# Shaping a nanobody against L-rhamnose mutarotase

This site on L-rhamnose mutarotase from Actinomycetota mixes oily side chains with charged residues and exposed backbone. The chemical problem is to cover the nonpolar surface without stripping water from polar groups and leaving them unpartnered.

Target sequence: MGRPLPRRYLTASQTGGTPVMERACFTFEIYPGKEAEYQRRHDEIWPEMVEALKASGFSNYTLFRRGTTIHAYVECHPDRDTAFAAMGATEVNRRWSAWFEDVIVRLTDEDGNPFWADEVWHLQ

Starting nanobody (VHH): QVQLVESGGGMVQPGGSLRLSCAASGFTVANSAIHWVRRAPGKGPEWVSTINGLFFGKSYADSVEGRFTISRDNAKNTLYLQMNSLKPEDTALYYCAKQSALGSDDYSIYWGQGTQVTVSS

The predicted pose of the binder on its target:
Amino acid sequence: MGRPLPRRYLTASQTGGTPVMERACFTFEIYPGKEAEYQRRHDEIWPEMVEALKASGFSNYTLFRRGTTIHAYVECHPDRDTAFAAMGATEVNRRWSAWFEDVIVRLTDEDGNPFWADEVWHLQ
Amino acid sequence: QVQLVESGGGMVQPGGSLRLSCAASGFTVANSAIHWVRRAPGKGPEWVSTINGLFFGKSYADSVEGRFTISRDNAKNTLYLQMNSLKPEDTALYYCAKQSALGSDDYSIYWGQGTQVTVSS
Repeated sequence: MGRPLPRRYLTASQTGGTPVMERACFTFEIYPGKEAEYQRRHDEIWPEMVEALKASGFSNYTLFRRGTTIHAYVECHPDRDTAFAAMGATEVNRRWSAWFEDVIVRLTDEDGNPFWADEVWHLQ
Repeated sequence: QVQLVESGGGMVQPGGSLRLSCAASGFTVANSAIHWVRRAPGKGPEWVSTINGLFFGKSYADSVEGRFTISRDNAKNTLYLQMNSLKPEDTALYYCAKQSALGSDDYSIYWGQGTQVTVSS
């Protein structure tokens, strides 16, 4: 008794296809009283940082703040883990990370993973 | 005052494993981007791994990806580097390092004395 895959119902993951873009969302906290400074440092983002973000595969990178909580949305090419790994390996991100130590409370969990949110719906 | 003290180095055969430790004081490892850097004999510093960087939690140089794992113990304020499948080219003095947050174009690096890792048959 074999169990072949149904021919009528295949998805990219079942066929082994690779996503060409993945939407990602994560959240983190900034220190109370650092709300304006957080915005100002992004308004004055380093040109080298912008280039690294683009080269790593990021687009439509948007930061939302409510109180001290930041919600980050970004589109990643070819996928989230590839883009984030590429960005993390850059020298400019090491300097940028140090730059934000007095503003960002904690970016990741104990295992070093961003606090990812699941995508639950998308309007095309 | 920021201090970093590395330990756990030693001599191992190729294919072996070691776990390096970095005891930190003067700052909290949970909230800081901290790096492992190595210096092989006669060579300049080579970045190995970072924890708590923006955009991720953990990053690795291509030469160590899949073999090394960075981690931390926040209660002990200590950073670790688990090194598996060691090769002779991993022989180096290993440092943990922290960059100060001085601004966009100017920064200082704090590091300890280093711990020696020697991989040889």

Every structure and outcome here comes from computation, and nothing has been measured. Residues are numbered sequentially along each chain, not by an antibody scheme. Each candidate is made from the current lead, initially the starting nanobody, whose binding loops are CDR1, CDR2 and CDR3.

## 1. F55M + S104A + Y107F

Binder Phe55 in CDR2 sits in a pocket of target Met49, Leu53, Phe58, Tyr61, Phe84, Met87 and Asn93. In CDR3, Ser104 grazes target Trp99 and Tyr107 meets target Arg95. What follows from changing all three?

Prediction: The candidate scores about level with the current lead and is set aside. Met55 loses target Met49 and Asn93, while Ala104 and Phe107 settle against target Trp99. Gains and losses may cancel.

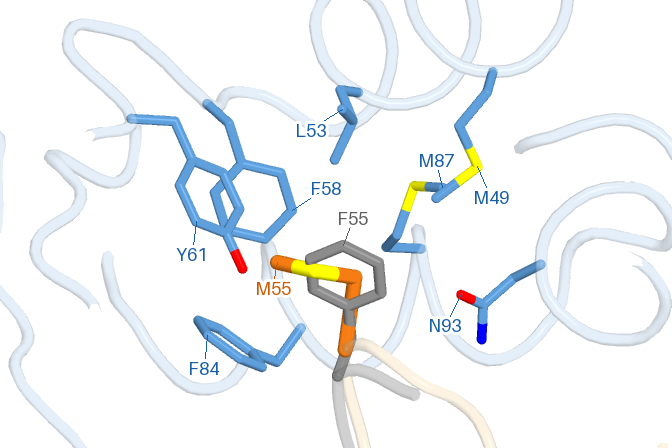
F55M beside target Leu53, Tyr61 and Phe84, with the old side chain gray, the new orange and target residues blue. Only one of the repeated predictions is pictured each time, with dashes for its possible hydrogen bonds; the text follows the consensus of the predictions, so the two can differ.

## 2. K58T

Binder Lys58 in CDR2 lies against target Asp111 and Gly112, hydrogen-bonding to the Asp111 backbone. How does threonine compare?

Prediction: It scores far below the current lead. No reliable pose emerges, so the cause is uncertain, though threonine may be too short to reach that loop.

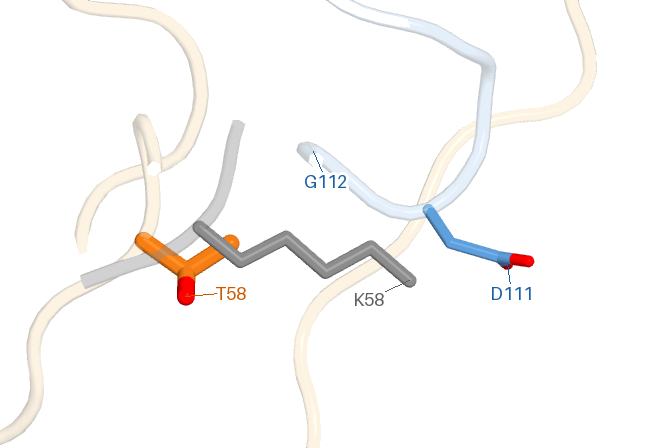
K58T with target Asp111 and Gly112.

## 3. F55W

What happens when binder Phe55, nestled among target Leu53, Tyr61 and Phe84, becomes tryptophan?

Prediction: The candidate scores below the current lead. Trp55 keeps the pocket contacts and hydrogen-bonds to target Asn93, but binder Trp47 leaves target Ala89. The larger ring may disturb how the nanobody sits.

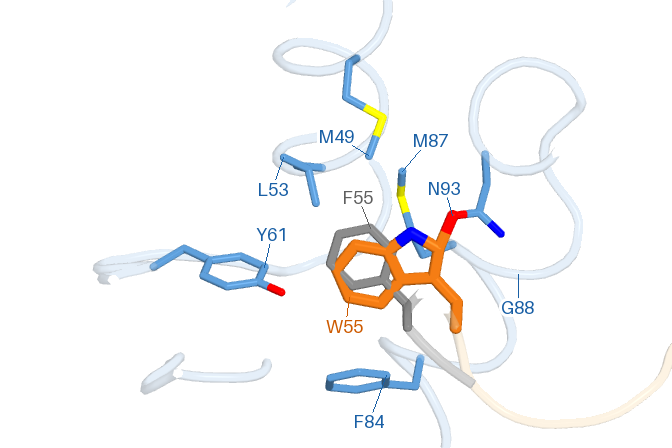
F55W among target Met49, Tyr61, Phe84 and Asn93.

## 4. G103M

Binder Gly103 in CDR3 only brushes target Trp99. What does a methionine side chain do here?

Prediction: This mutation scores below the current lead. Met103 finds no lasting partner, and binder Trp47 loses target Ala89. An oily group left unburied probably offers little.

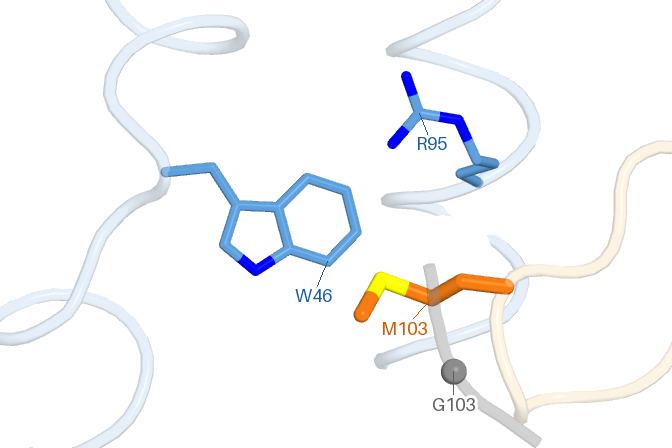
G103M near target Trp46 and Arg95, with the old binder overlaid on the new pose.

## 5. N52T + L54I + Q99E

In CDR2, Asn52 grazes target Thr108, while Leu54 contacts target Trp96, Ser97, Phe100 and Leu107 and bonds through its backbone to Asn93 and Ser97. CDR3 Gln99 skims target Arg94 and its neighbours. How does this trio fare?

Prediction: It scores above the starting nanobody and becomes the current lead. In a shifted pose, Thr52 hydrogen-bonds to target Asn93, Ile54 keeps its backbone bonds and trades target Leu107 for Ile104, and Glu99 forms a salt bridge with target Arg94. The new polar pairings plausibly help, but no single mutation can take the credit.

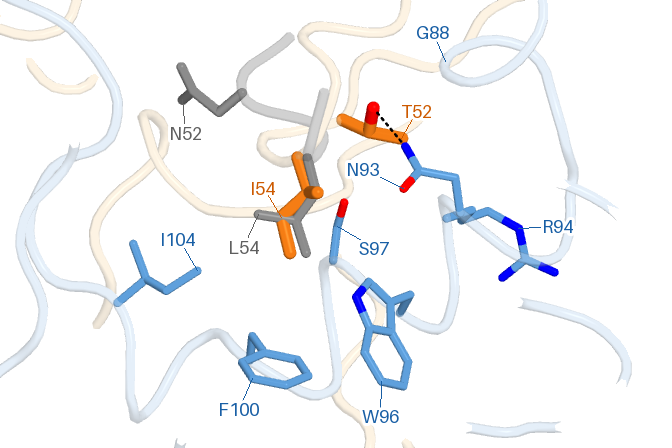
L54I + N52T with target Asn93, Arg94, Trp96 and Ile104.

## 6. F55I + F56Y + Y107F

Binder Phe55 occupies its pocket, neighbouring Phe56 touches target Phe84, Thr108, Pro114 and Trp116, and binder Tyr107 now lacks a steady partner. What comes of replacing them together?

Prediction: The result scores far below the current lead. The pose moves: Ile55 touches only target Phe84 and Pro114, Tyr56 meets target Phe84 and Ala85, and Phe107 reaches target Arg95. Vacating the pocket is a likely contributor.

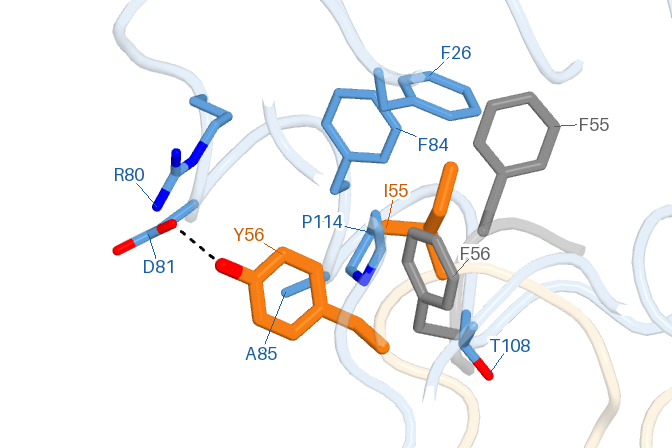
F55I + F56Y near target Phe84, Ala85 and Pro114.

## 7. T52Q

Binder Thr52 hydrogen-bonds to target Asn93 and rests against Arg94. How does the longer glutamine do?

Prediction: Glutamine scores far below the current lead. It bonds to the backbone of target Gly88 instead, and binder Ile54 loses its backbone bond to target Asn93. The extra length seems to disrupt this network.

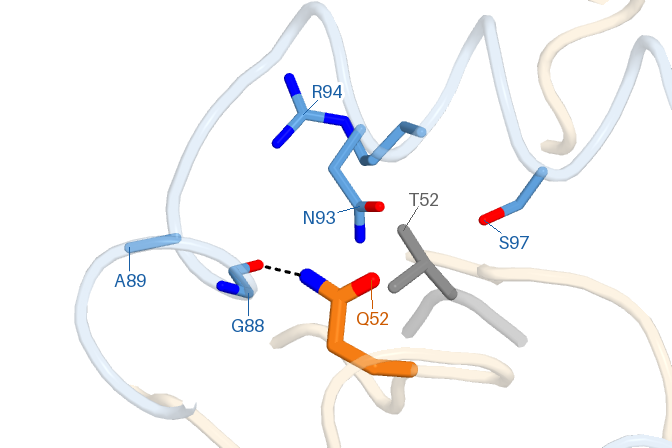
T52Q with target Gly88, Asn93 and Arg94.

## 8. T52E

What if binder Thr52, beside target Asn93 and the positive Arg94, becomes glutamate?

Prediction: This candidate scores far below the current lead. The pose shifts, Glu52 makes only glancing contact, and binder Ile54 again loses its bond to target Asn93. A nearby opposite charge apparently cannot make up for poor geometry.

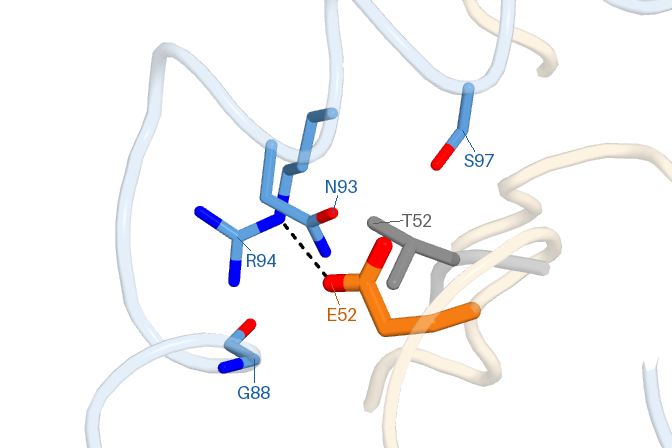
T52E with target Gly88, Asn93 and Arg94.

## 9. I54V

Binder Ile54 lies against target Trp96, Ser97, Phe100 and Ile104. What is the effect of trimming one carbon?

Prediction: Valine scores below the current lead. It retains target Trp96 and Ser97 but loses Phe100, Ile104 and the backbone bond to Asn93, suggesting that it underfills this nonpolar patch.

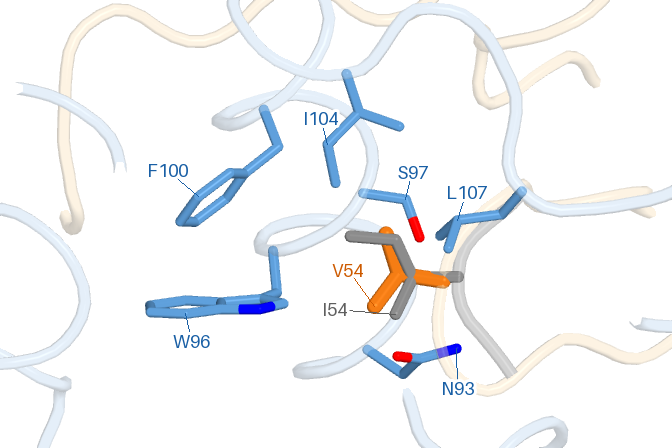
I54V beside target Trp96, Phe100 and Ile104.

## 10. G103Q

Binder Gly103 still only brushes target Trp99. What does glutamine do here?

Prediction: The candidate scores far above the current lead and replaces it. Gln103 itself hardly touches the target, yet binder Ser104 gains target Trp99, binder Thr52 gains target Ser97, and binder Tyr107 hydrogen-bonds to the target's Arg95 backbone. The effect may be indirect, through loop shape. Since methionine scored below an earlier lead, merely replacing glycine seems insufficient.

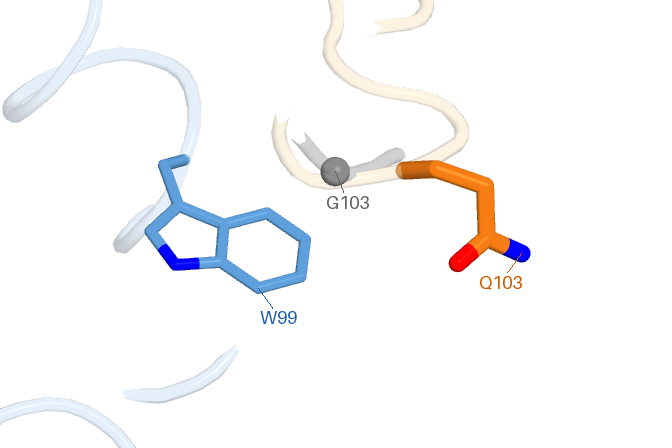
G103Q near target Trp99.

## 11. E99D

Binder Glu99 lies along target Arg94 and forms a salt bridge with it. How does the same charge fare on a shorter side chain?

Prediction: Aspartate scores far below the current lead. The salt bridge survives, but the close packing goes, and binder Ala101 and Ser104 leave target Trp99. The shorter reach may pull CDR3 out of place.

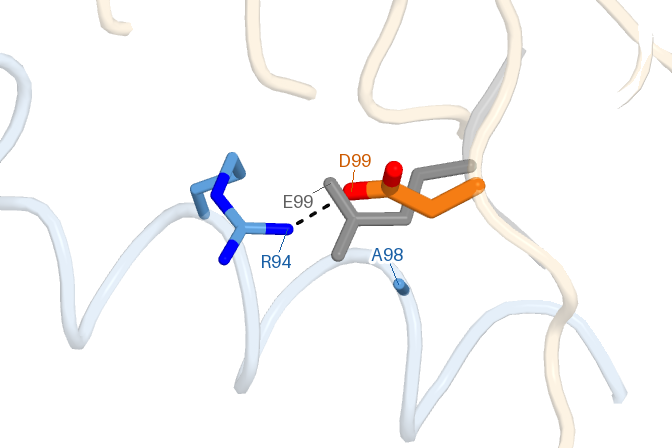
E99D with target Arg94 and Ala98.

## 12. S32K + T52Q + I54W

CDR1 Ser32 hydrogen-bonds to target Glu101, binder Thr52 bonds to target Asn93, and binder Ile54 covers the patch around target Trp96. What happens when all three grow?

Prediction: The combination scores far below the current lead, with no dependable pose. Crowding is plausible, and T52Q has already done harm alone, but the mutations' shares cannot be separated.

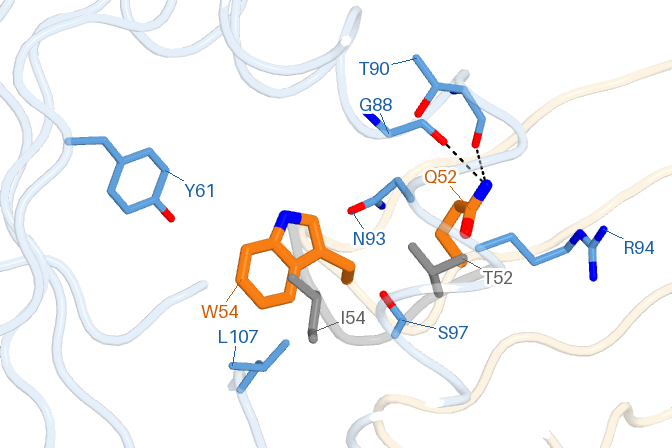
I54W + T52Q near target Asn93, Arg94 and Ser97.

## 13. F27D + N31I + H35F

In CDR1, Phe27 grazes target Glu101, Asn31 hydrogen-bonds to the target's Val105 backbone, and His35 touches target Arg94. How does the rewritten loop compare?

Prediction: It scores below the current lead. Ile31 exchanges the hydrogen bond for contact with target Glu101, Ile104, Arg106 and Leu107. Phe35 has no stable partner, and Asp27 sits near the likewise negative target Glu101. Repulsion and lost contacts may outweigh the added packing.

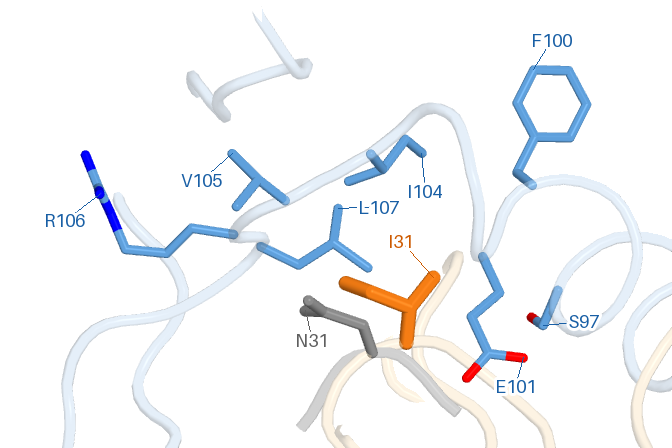
N31I with target Glu101, Ile104, Val105 and Leu107.

## 14. F56W

Binder Phe56 contacts target Phe26, Phe84, Leu107, Thr108, Pro114 and Trp116. What does tryptophan change?

Prediction: Scoring above the current lead, this candidate takes its place. Trp56 keeps those neighbours and adds a hydrogen bond to the target's Leu107 backbone. Its ring NH, which phenylalanine lacks, probably lets it satisfy a polar group while covering nonpolar surface.

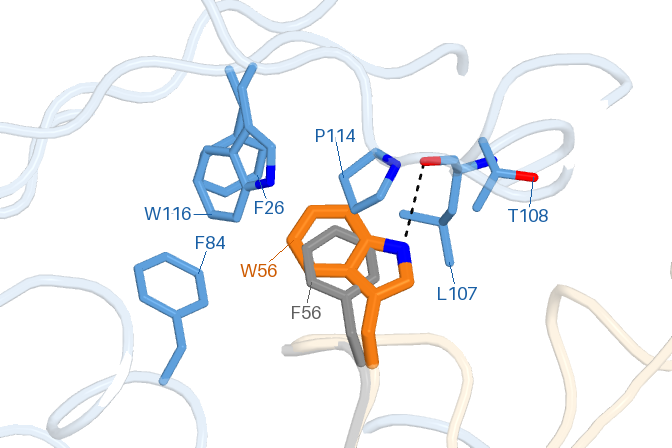
F56W among target Phe26, Leu107, Pro114 and Trp116.

## 15. W56G

Binder Trp56 now spans target Phe26, Pro114 and Trp116 and bonds to Leu107. What follows if it becomes glycine?

Prediction: Glycine scores far below the current lead. It merely skims target Phe84, Gly88 and Asn93, and binder Thr52 loses its hydrogen bond. The ring appears to brace the surrounding loop as well as cover its own patch.

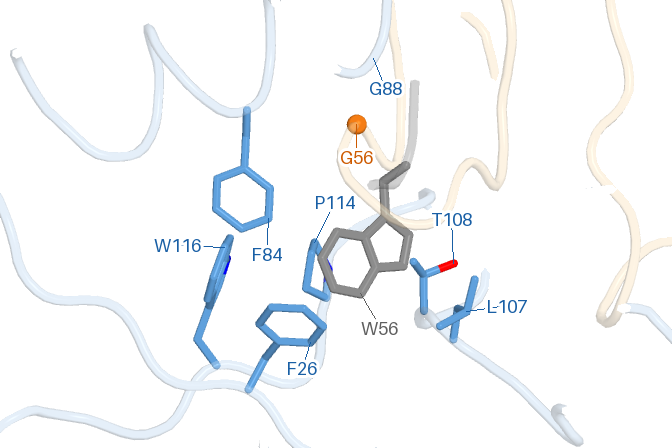
W56G with target Phe26, Phe84, Pro114 and Trp116.

## 16. E99R

Binder Glu99 pairs with target Arg94 and touches Ala98. What does reversing its charge do?

Prediction: The mutation scores far below the current lead. Arg99 puts positive charge beside target Arg94, and CDR3 loses contacts with target Trp99 and the Arg95 backbone. Repulsion in place of a salt bridge is the likely cause.

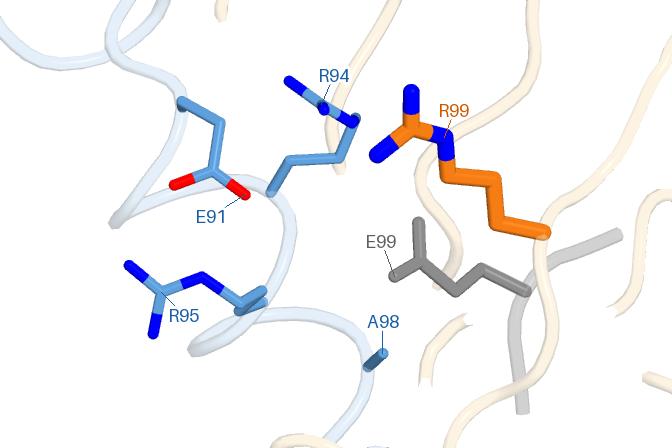
E99R near target Glu91, Arg94 and Arg95.

## 17. F55M

Binder Phe55 contacts target Leu53, Phe58, Tyr61, Phe84, Met87 and Asn93. How does methionine fare on its own?

Prediction: It scores far below the current lead. The pose changes, leaving Met55 against only target Tyr61 and Leu107. A flexible chain probably fills the pocket less well than a flat ring. In candidate 1, the accompanying mutations or the different parent may have hidden that cost.

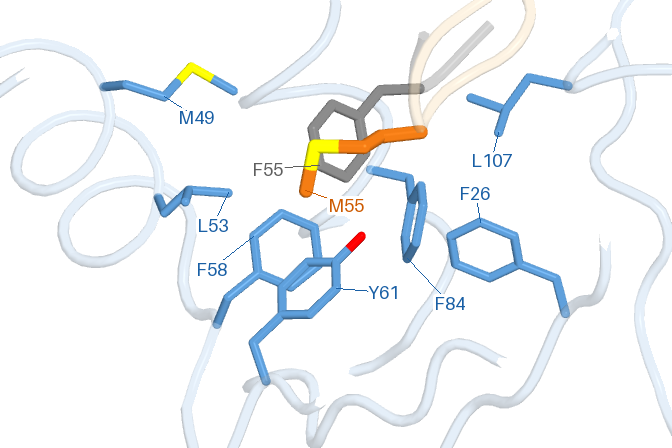
F55M with target Leu53, Tyr61, Phe84 and Leu107.

## 18. W56T + K58F + Y107W

Binder Trp56 covers the patch around target Pro114, and binder Lys58 now just grazes target Gly88 and Ala89. Binder Tyr107 touches target Ala98 and bonds to the Arg95 backbone. What comes of redistributing the aromatic rings?

Prediction: The candidate scores far below the current lead. Thr56 scarcely reaches the target, Phe58 finds no steady partner, and Trp107 meets target Trp46 and Arg95 without the hydrogen bond. Given candidate 15, losing Trp56 probably contributes.

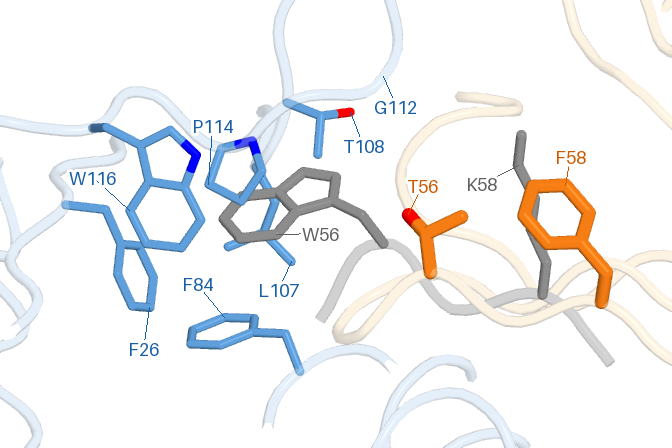
W56T + K58F near target Phe84, Thr108, Gly112 and Pro114.

## What this target wants from a binder

The best design is candidate 14, carrying N52T + L54I + F56W + Q99E + G103Q. It scores far above the starting nanobody, and its interface is predicted with confidence.

Final sequence: QVQLVESGGGMVQPGGSLRLSCAASGFTVANSAIHWVRRAPGKGPEWVSTITGIFWGKSYADSVEGRFTISRDNAKNTLYLQMNSLKPEDTALYYCAKESALQSDDYSIYWGQGTQVTVSS

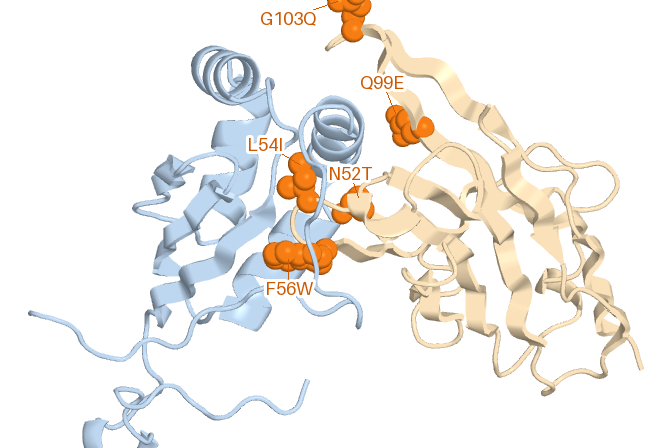
The final complex, with the target pale blue, the binder pale orange and side chains that differ from the start as orange spheres.

The predictions favor a closely fitted CDR2. Binder position 55 suits phenylalanine, in the pocket around target Tyr61, while position 56 suits tryptophan, which combines broad nonpolar contact with a bond to the target's Leu107 backbone. Beside them, the binder's small, polar Thr52 and aliphatic Ile54 engage the target helix bearing Asn93 and Ser97.

In CDR3, they favor glutamate at 99, with the charge and reach to pair with target Arg94, and glutamine at 103, whose benefit appears indirect. Binder Ser32 and Lys98 supply polar partners for target Glu101.

The predictions argue against longer side chains at binder position 52, smaller ones at 54 or 56, and replacing Phe55. They also disfavor a shorter or positive residue at 99, methionine at 103 and, at least in the starting design, threonine at 58.